The starting design was a 122-residue nanobody modelled against pseudo histidine-containing phosphotransfer protein 2 from a flowering plant. It sat on a mostly helical surface, held chiefly by its third binding loop, CDR3. Every structure and outcome here reflects a computer model's view of the interface rather than a laboratory measurement.

Target sequence: MEYSNLRRQIIFMKKNLFDQGYLDEQFNQLEELQDESSPNFVEEVAALFFKDSSRLLTNIEQAIDKYPQDFYRLDSLVQQLKGSGSSIGALRMKNECSVFKVNCNDRNLEGCRRSLQKMKREHATLKQKLESYFQLLRQVGPRDYAVSSRK

Starting nanobody: QVQLVETGGGLVQPGGSLRLSCTASGYTFGDYAMNWVRQAPGKGLEWLSGITSSGSRTYYVDSVKGRFTISRDNAKNTLYLQMNSLQPDDTAVYFCARSLAGTESLEAMDYWGQGTQVTVSS

Structure prediction before any mutation:
């Protein structure tokens, strides 16, 4: 009964993450890679993403401050962040990376600064939501995590 | 600073073999999946092969299955592609690329090497 309720909460939370545009189908592909030999794989990849993306956001902020006219540098950094986000299906992050790239193409520095601040907010929000999701998954165990990811 | 450097390209006759290497630096190599991608003259990028961070799973596009073998040595921070039975259609620039997880999606590759030229000619 309590276990069945936890499974429903997990399914519902994941559905909300997709419906609200925080995740896209790449996340399901990531979950398909998790199995009994890699029982925490998705959580470990997500942790790696947040470590890398936090560093990239700091680097973009520093580049805007130090080299505000070097839009090639800014575009290159955000392309790396977009690629990283694509691996886990971070849809809101990917979309904001695309907006940043448009601002780079337009040489719109203030647009880049605005987009950076939104990227930082979306990064923090996604991190909190995925931490909540993984916390629920830990309560049901690694085997049920893999089962719950199947469609 | 992440760097990926490919070596081992060259000129080879049809039916020959080459082994490509990709040396990684600036990150923990064993935490990431790795991929080989090629670009033939005048054509787009083609994903060829991928390997998981541990090396436990490997993936191939159908056109290279049985001829190409991807492997990695995490102690040496090096990715390999053994290419056998090479044909003129295999002529391309070959890139290694990093991804967080196994994928065929070129969009998901966040760091790329500079590429190494492989030319197969009779």
């Amino acid at each position: 009964m309590e276990y069945s309720n936890l499974r429903r909460q997990i399914i519902f939370m994941k559905k909300n993450l997709f419906d609200q545009g925080y995740l896209d189908e790449q996340f399901n592909q990531l979950e398909e890679l998790q199995d009994e030999s890699s029982p925490n794989f998705v959580e470990e990849v997500a942790a790696l993403f947040f470590k890398d993306s936090s560093r990239l956001l700091t680097n973009i902020e520093q580049a805007i401050d130090k080299y505000p006219q070097d839009f090639y540098r800014l575009d290159s950094l955000v392309q790396q962040l977009k690629g990283s986000g694509s691996s886990i299906g971070a849809l809101r992050m990917k979309n904001e990376c695309s907006v940043f790239k448009v601002n780079c193409n337009d040489r719109n520095l203030e647009g880049c600064r605005r987009s950076l601040q939104k990227m930082k907010r979306e990064h923090a929000t996604l991190k909190q939501k995925l931490e909540s999701y993984f916390q629920l998954l830990r309560q049901v165990g690694p085997r049920d995590y893999a089962v719950s990811s199947r469609k | 600073q992440v760097q990926l450097v490919e070596t081992g390209g060259g000129l080879v006759q049809p039916g020959g073999s080459l082994r490509l290497s990709c040396t990684a630096s600036g990150y923990t190599f064993g935490d990431y999946a790795m991929n080989w991608v090629r670009q033939a003259p005048g054509k787009g990028l083609e994903w060829l092969s991928g390997i998981t961070s541990s090396g436990s799973r490997t993936y191939y596009v159908d056109s290279v299955k049985g001829r190409f073998t991807i492997s990695r040595d995490n102690a040496k921070n090096t990715l390999y592609l053994q290419m056998n039975s090479l044909q003129p259609d295999d002529t391309a620039v070959y890139f290694c690329a990093r991804s967080l997880a196994g994928t065929e999606s070129l969009e998901a590759m966040d760091y790329w090497g500079q590429g190494t030229q492989v030319t197969v000619s009779s």

With each chain numbered sequentially, the binder's Leu100 lay against target Leu48, Phe49, Ser84 and Ser87. Its Tyr32 and Arg98 both engaged target Asp52, while its Arg57 paired with target Asp35. Binder Glu107 and Ala108 covered target Ser86 and Ser87, and binder Tyr111 met target Gln80. Each mutant was made from, and compared with, the best design so far, called the parent sequence.

## Mutant 1

With glutamate 107 to alanine and aspartate 110 to threonine, predicted binding came out far weaker than for the parent sequence. Glu107 had hydrogen-bonded to target Ser86, which alanine's side chain cannot do. Removing Asp110's charge might have eased repulsion from target Asp52, but the mutant could not be placed reliably enough to tell.

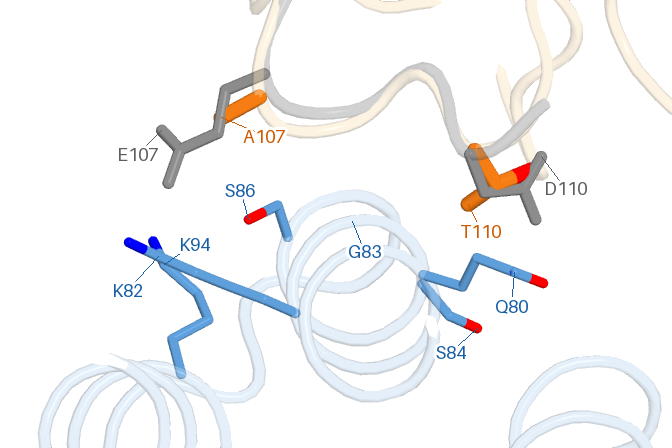
Glutamate 107 to alanine and aspartate 110 to threonine near target Gln80 and Ser86, with old side chains gray, new ones orange and target residues blue. In every panel, a dashed line is a polar contact in that particular model; only those that persist from model to model count as bonds in the text.

## Mutant 2

Carrying arginine 57 to tyrosine, tyrosine 59 to phenylalanine, alanine 108 to valine and tyrosine 111 to phenylalanine, the binder was greatly impaired in modelled binding. No dependable pose emerged. Losing the charge that paired with target Asp35, or the hydroxyl near target Gln80, may have contributed.

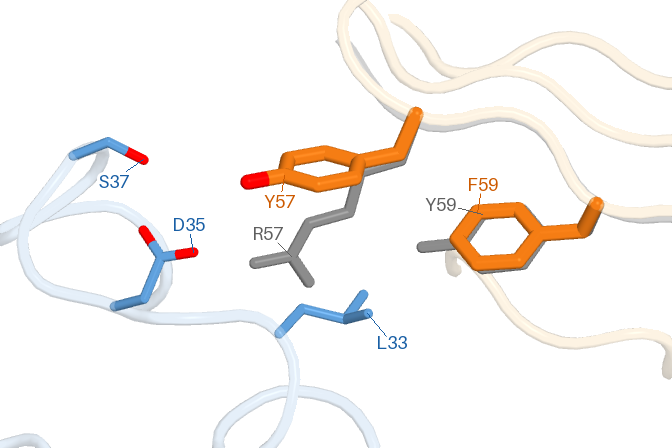
Arginine 57 to tyrosine and tyrosine 59 to phenylalanine, laid onto the parent's pose near target Leu33 and Asp35.

## Mutant 3

Per the model, arginine 57 to lysine with serine 99 to alanine probably boosted affinity. Lys57 kept the salt bridge to target Asp35 and added a hydrogen bond to the backbone of target Leu33, suggesting that its compact charged tip suited this spot. Position 99 only grazed target Ser87 before and after. Both replacements were carried forward.

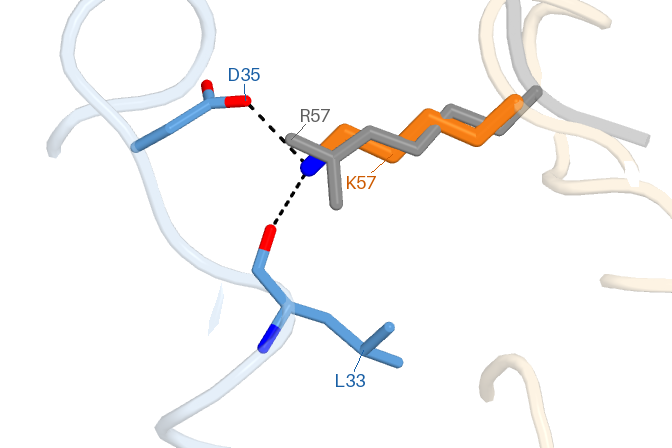
Arginine 57 to lysine beside target Leu33 and Asp35.

## Mutant 4

With tyrosine 32 to histidine, leucine 100 to glutamine, glutamate 107 to tyrosine and alanine 108 to leucine, computed binding was far weaker, and the binder's placement became uncertain. Polar glutamine was plausibly a poor substitute against target Leu48 and Phe49. The parent's Glu107 had also formed a salt bridge with target Lys94, which tyrosine could not supply.

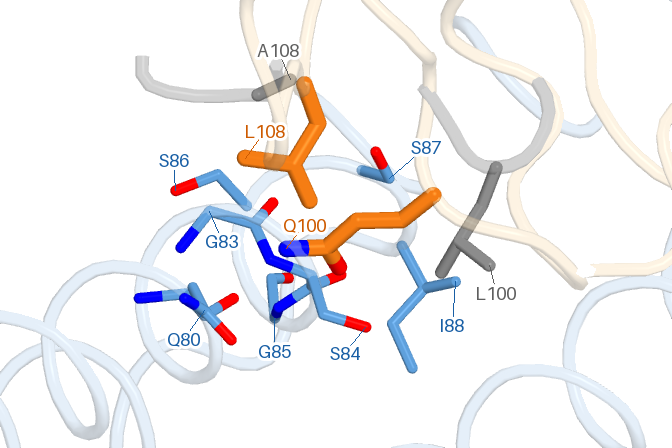
Leucine 100 to glutamine and alanine 108 to leucine, laid onto the parent's pose near target Ser84, Ser86 and Ser87.

## Mutant 5

Carrying threonine 103 to serine, glutamate 107 to threonine, alanine 108 to serine and aspartate 110 to leucine, the binder was severely impaired in predicted binding. The charge facing target Lys94 was again removed, as was the aspartate resting on target Gln80 and Gly83. Without a trustworthy pose, the cause stayed unresolved.

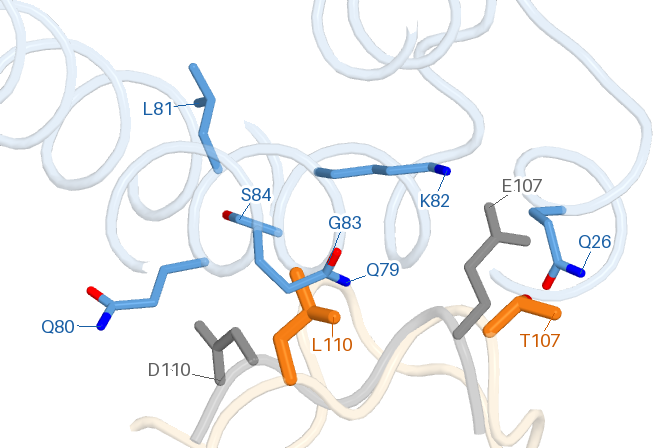
Aspartate 110 to leucine and glutamate 107 to threonine, overlaid on the parent's pose near target Gln80 and Gly83.

## Mutant 6

Per the model, lysine 57 to arginine, tyrosine 59 to alanine, serine 105 to asparagine and aspartate 110 to leucine together probably lowered affinity sharply, leaving no credible pose. Binder Tyr59 and Ser105 had only brushed the target, so suspicion fell on the more engaged positions 57 and 110, though neither was tested alone.

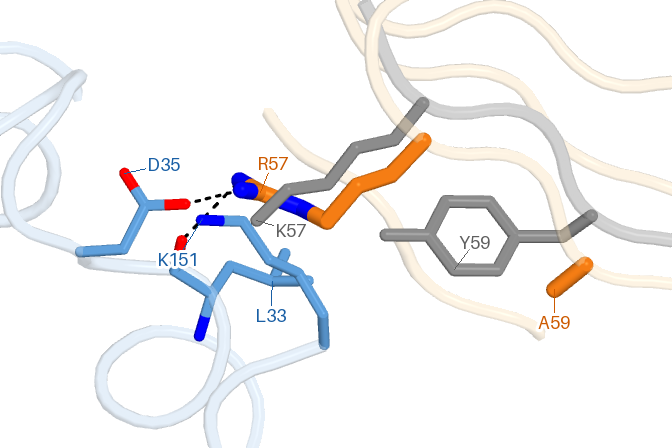
Lysine 57 to arginine and tyrosine 59 to alanine near target Leu33 and Asp35.

## Mutant 7

With glycine 102 to tyrosine and alanine 108 to leucine, predicted binding came out stronger than for the parent sequence. Tyr102 lay against target Leu33, which glycine had scarcely reached. Leu108 extended to target Gln26 while keeping alanine's contacts with Ser86 and Ser87, including the backbone hydrogen bond to Ser87. Elsewhere, binder Asp31 gained contact with target Leu48, and binder Lys57 lost its bond to target Leu33. The larger side chains probably buried more surface, and both were kept.

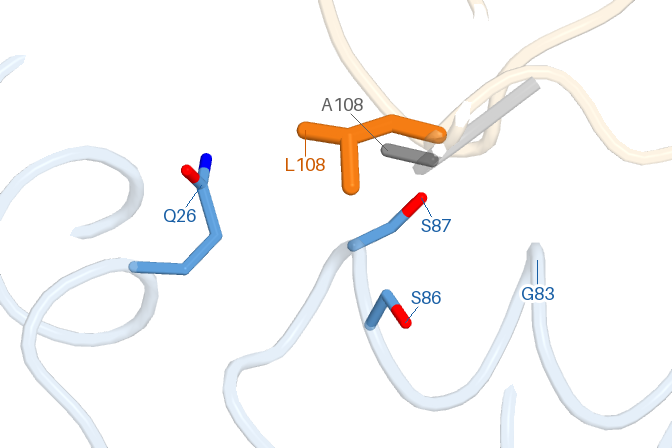
Alanine 108 to leucine among target Gln26, Ser86 and Ser87.

## Mutant 8

Carrying tyrosine 32 to leucine and arginine 98 to histidine, the binder was greatly impaired in computed binding and found no settled position. Both original residues had bonded to target Asp52. Leucine lacks a hydroxyl, and histidine is short and mostly uncharged, so that aspartate likely lost both partners.

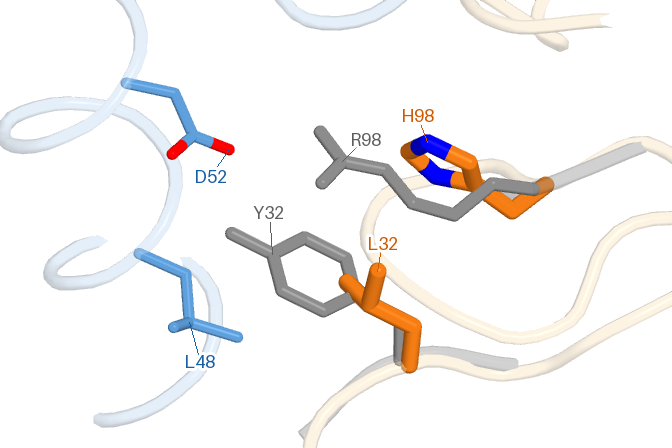
Tyrosine 32 to leucine and arginine 98 to histidine, laid onto the parent's pose beside target Leu48 and Asp52.

## Mutant 9

Per the model, arginine 98 to histidine with leucine 108 to tyrosine probably lowered affinity a great deal. His98 made no lasting contact in place of the salt bridge to target Asp52. Tyr108 kept leucine's neighbors but lost the backbone hydrogen bond to target Ser87. A new contact between binder Ala101 and target Val45 apparently could not compensate, nor could binder Asp110's separation from target Asp52.

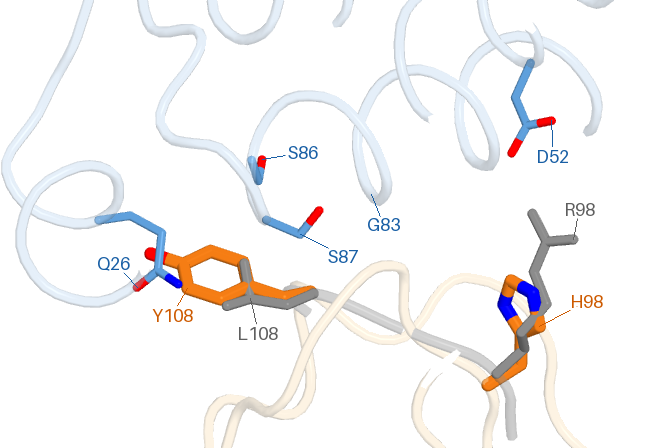
Leucine 108 to tyrosine and arginine 98 to histidine with target Gln26, Asp52 and Ser87.

## Mutant 10

With threonine 28 to asparagine, glycine 30 to aspartate, alanine 101 to phenylalanine and leucine 108 to alanine, modelled binding came out weaker. Positions 28 and 30 stayed off the interface. Ala101 had rested on target Phe41, and phenylalanine also reached Leu30, Leu33, Val45 and Ser87. However, Ala108 retained only packing against target Ser87, which binder Leu100 no longer pressed against. These losses may have outweighed the added hydrophobic contact.

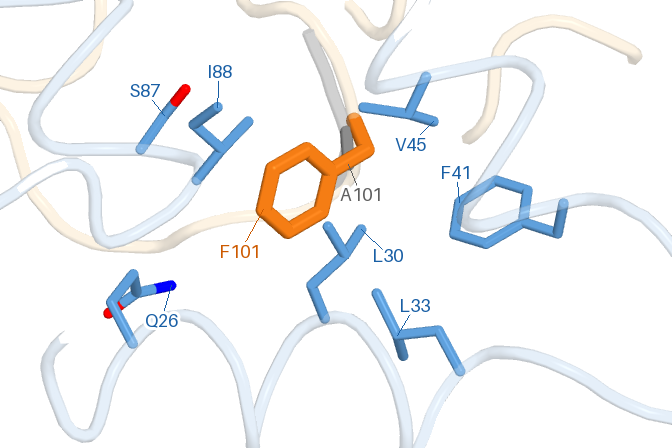
Alanine 101 to phenylalanine among target Leu30, Leu33, Phe41 and Val45.

## Mutant 11

Carrying lysine 57 to arginine and tyrosine 102 to leucine, the binder was heavily impaired in predicted binding. The salt bridge to target Asp35 disappeared, and Leu102 only skimmed target Leu33, where the ring had rested. Arginine had made that bridge in the starting design, so its failure here seemed to depend on its surroundings.

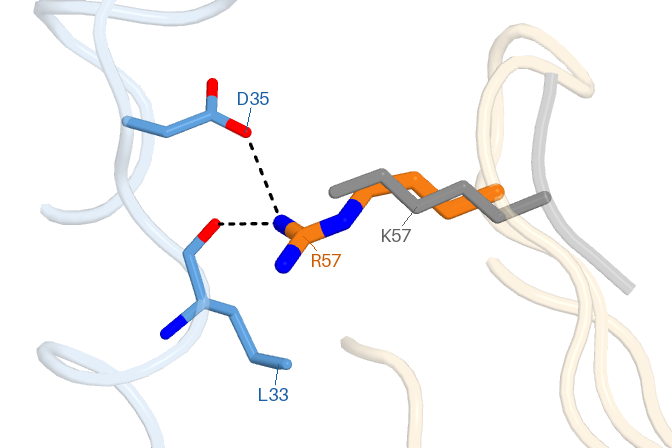
Lysine 57 to arginine beside target Leu33 and Asp35.

## Mutant 12

Per the model, aspartate 31 to serine, threonine 103 to serine, serine 105 to asparagine and methionine 109 to phenylalanine together probably boosted affinity. The contacts did little to explain why. Ser31 met target Leu48 as aspartate had, positions 103 and 105 made no stable contact, and Phe109 gained only a glancing touch on target Gly83. All four replacements entered the parent sequence.

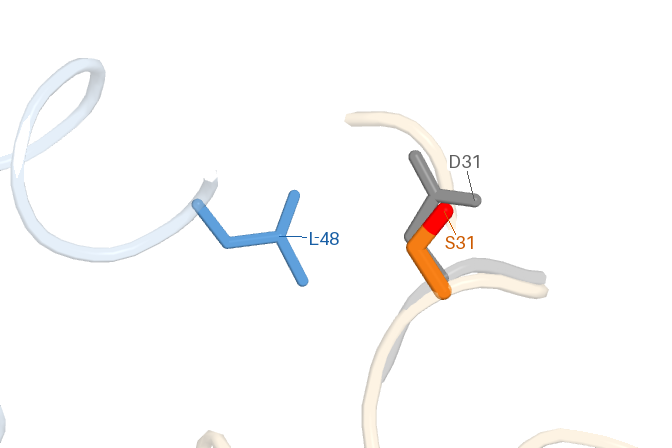
Aspartate 31 to serine against target Leu48.

## Mutant 13

With arginine 98 to lysine and tyrosine 111 to glutamine, computed binding came out far weaker, and the binder shifted. Lys98 hardly reached target Asp52, suggesting that positive charge alone could not replace arginine's longer, forked side chain. Gln111 lost both the hydrogen bond and the packing that tyrosine had provided at target Gln80.

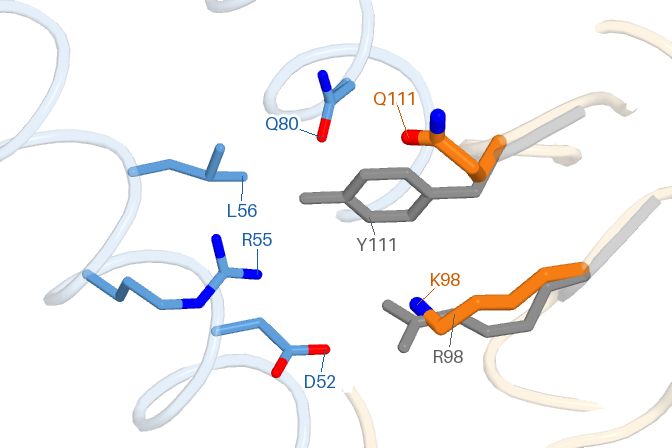
Tyrosine 111 to glutamine and arginine 98 to lysine near target Asp52 and Gln80.

## Mutant 14

Carrying tyrosine 32 to phenylalanine, serine 56 to asparagine, leucine 106 to valine and leucine 108 to alanine, the binder was greatly impaired in modelled binding. Its residues 31 and 32 came away from target Leu48, and the hydrogen bond to target Asp52 vanished. Ala108 gave up target Gln26 and the backbone bond to Ser87. Positions 56 and 106 remained outside the interface, so loosening at those two patches was the likelier cause.

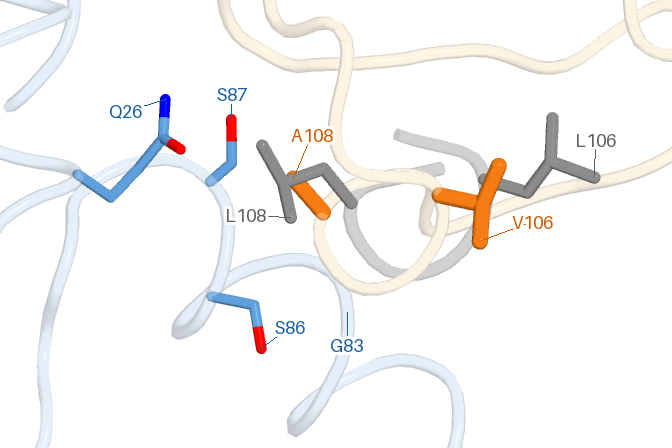
Leucine 108 to alanine and leucine 106 to valine with target Gln26, Ser86 and Ser87.

## Mutant 15

Per the model, tyrosine 32 to phenylalanine with leucine 108 to asparagine probably left affinity about unchanged. Phe32 stayed on target Leu48 but lost the hydrogen bond to Asp52. Asn108 kept the backbone bond to target Ser87 and added hydrogen bonds to Gln26 and Ser86. Gain and loss may have cancelled, or both may have been small. The parent sequence was retained.

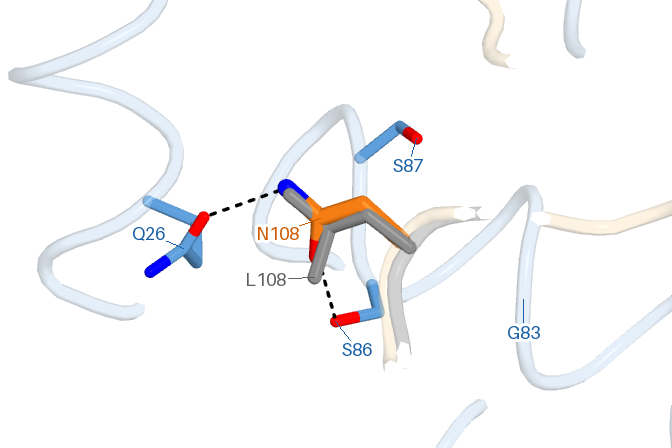
Leucine 108 to asparagine among target Gln26, Ser86 and Ser87.

## Mutant 16

With serine 31 to valine, tyrosine 32 to glutamate, leucine 108 to valine and tyrosine 111 to aspartate, predicted binding came out far weaker. The binder adopted a different pose, with Val31 on target Lys14, Lys15 and Phe18, Val108 on target Arg7, and Asp111 paired with target Arg8. Exchanging two interface rings for acids plausibly disfavored the original site around target Asp52.

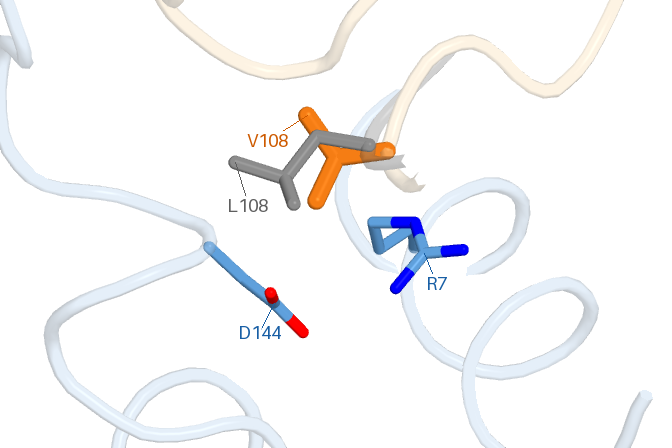
Leucine 108 to valine near target Arg7 and Asp144, with the parent laid onto the new pose.

## The final design

Mutant 12 was the best design, with far stronger predicted binding than the start and a confidently modelled interface. It combined Lys57 and Ala99 from mutant 3, Tyr102 and Leu108 from mutant 7, and its own Ser31, Ser103, Asn105 and Phe109.

Final nanobody: QVQLVETGGGLVQPGGSLRLSCTASGYTFGSYAMNWVRQAPGKGLEWLSGITSSGSKTYYVDSVKGRFTISRDNAKNTLYLQMNSLQPDDTAVYFCARALAYSENLELFDYWGQGTQVTVSS

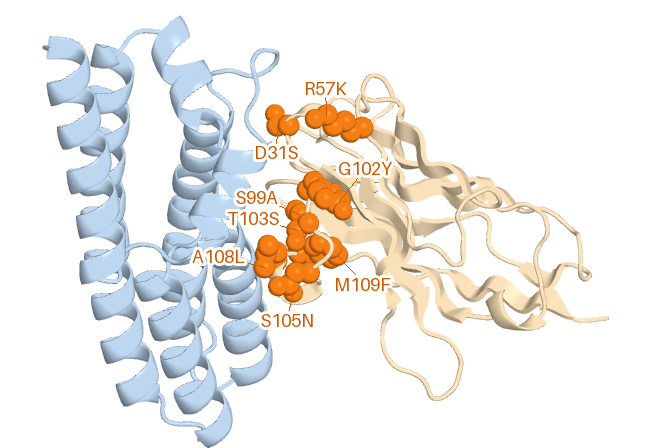
The final complex, with the target pale blue, the binder pale orange and side chains that differ from the start as orange spheres.

Because replacements always came in groups, the preferences at single positions remained inferences. The predictions favored a hydrophobic Leu100 against target Leu48 and Phe49, supported by two positive charges: Arg98 for target Asp52 and Lys57 for target Asp35. They also favored aromatic rings at binder positions 32, 102 and 111, facing target Leu48, Leu33 and Gln80 respectively. At position 108, leucine or asparagine could reach target Gln26 while preserving the backbone hydrogen bond to Ser87.

The changes to avoid, by the same predictions, were replacing Arg98, removing those rings, and adding bulk at the cost of existing bonds. Every mutant that replaced binder Glu107 or Asp110 also fared far worse, so the predictions favored leaving both alone, despite Asp110's closeness to a like charge on the target.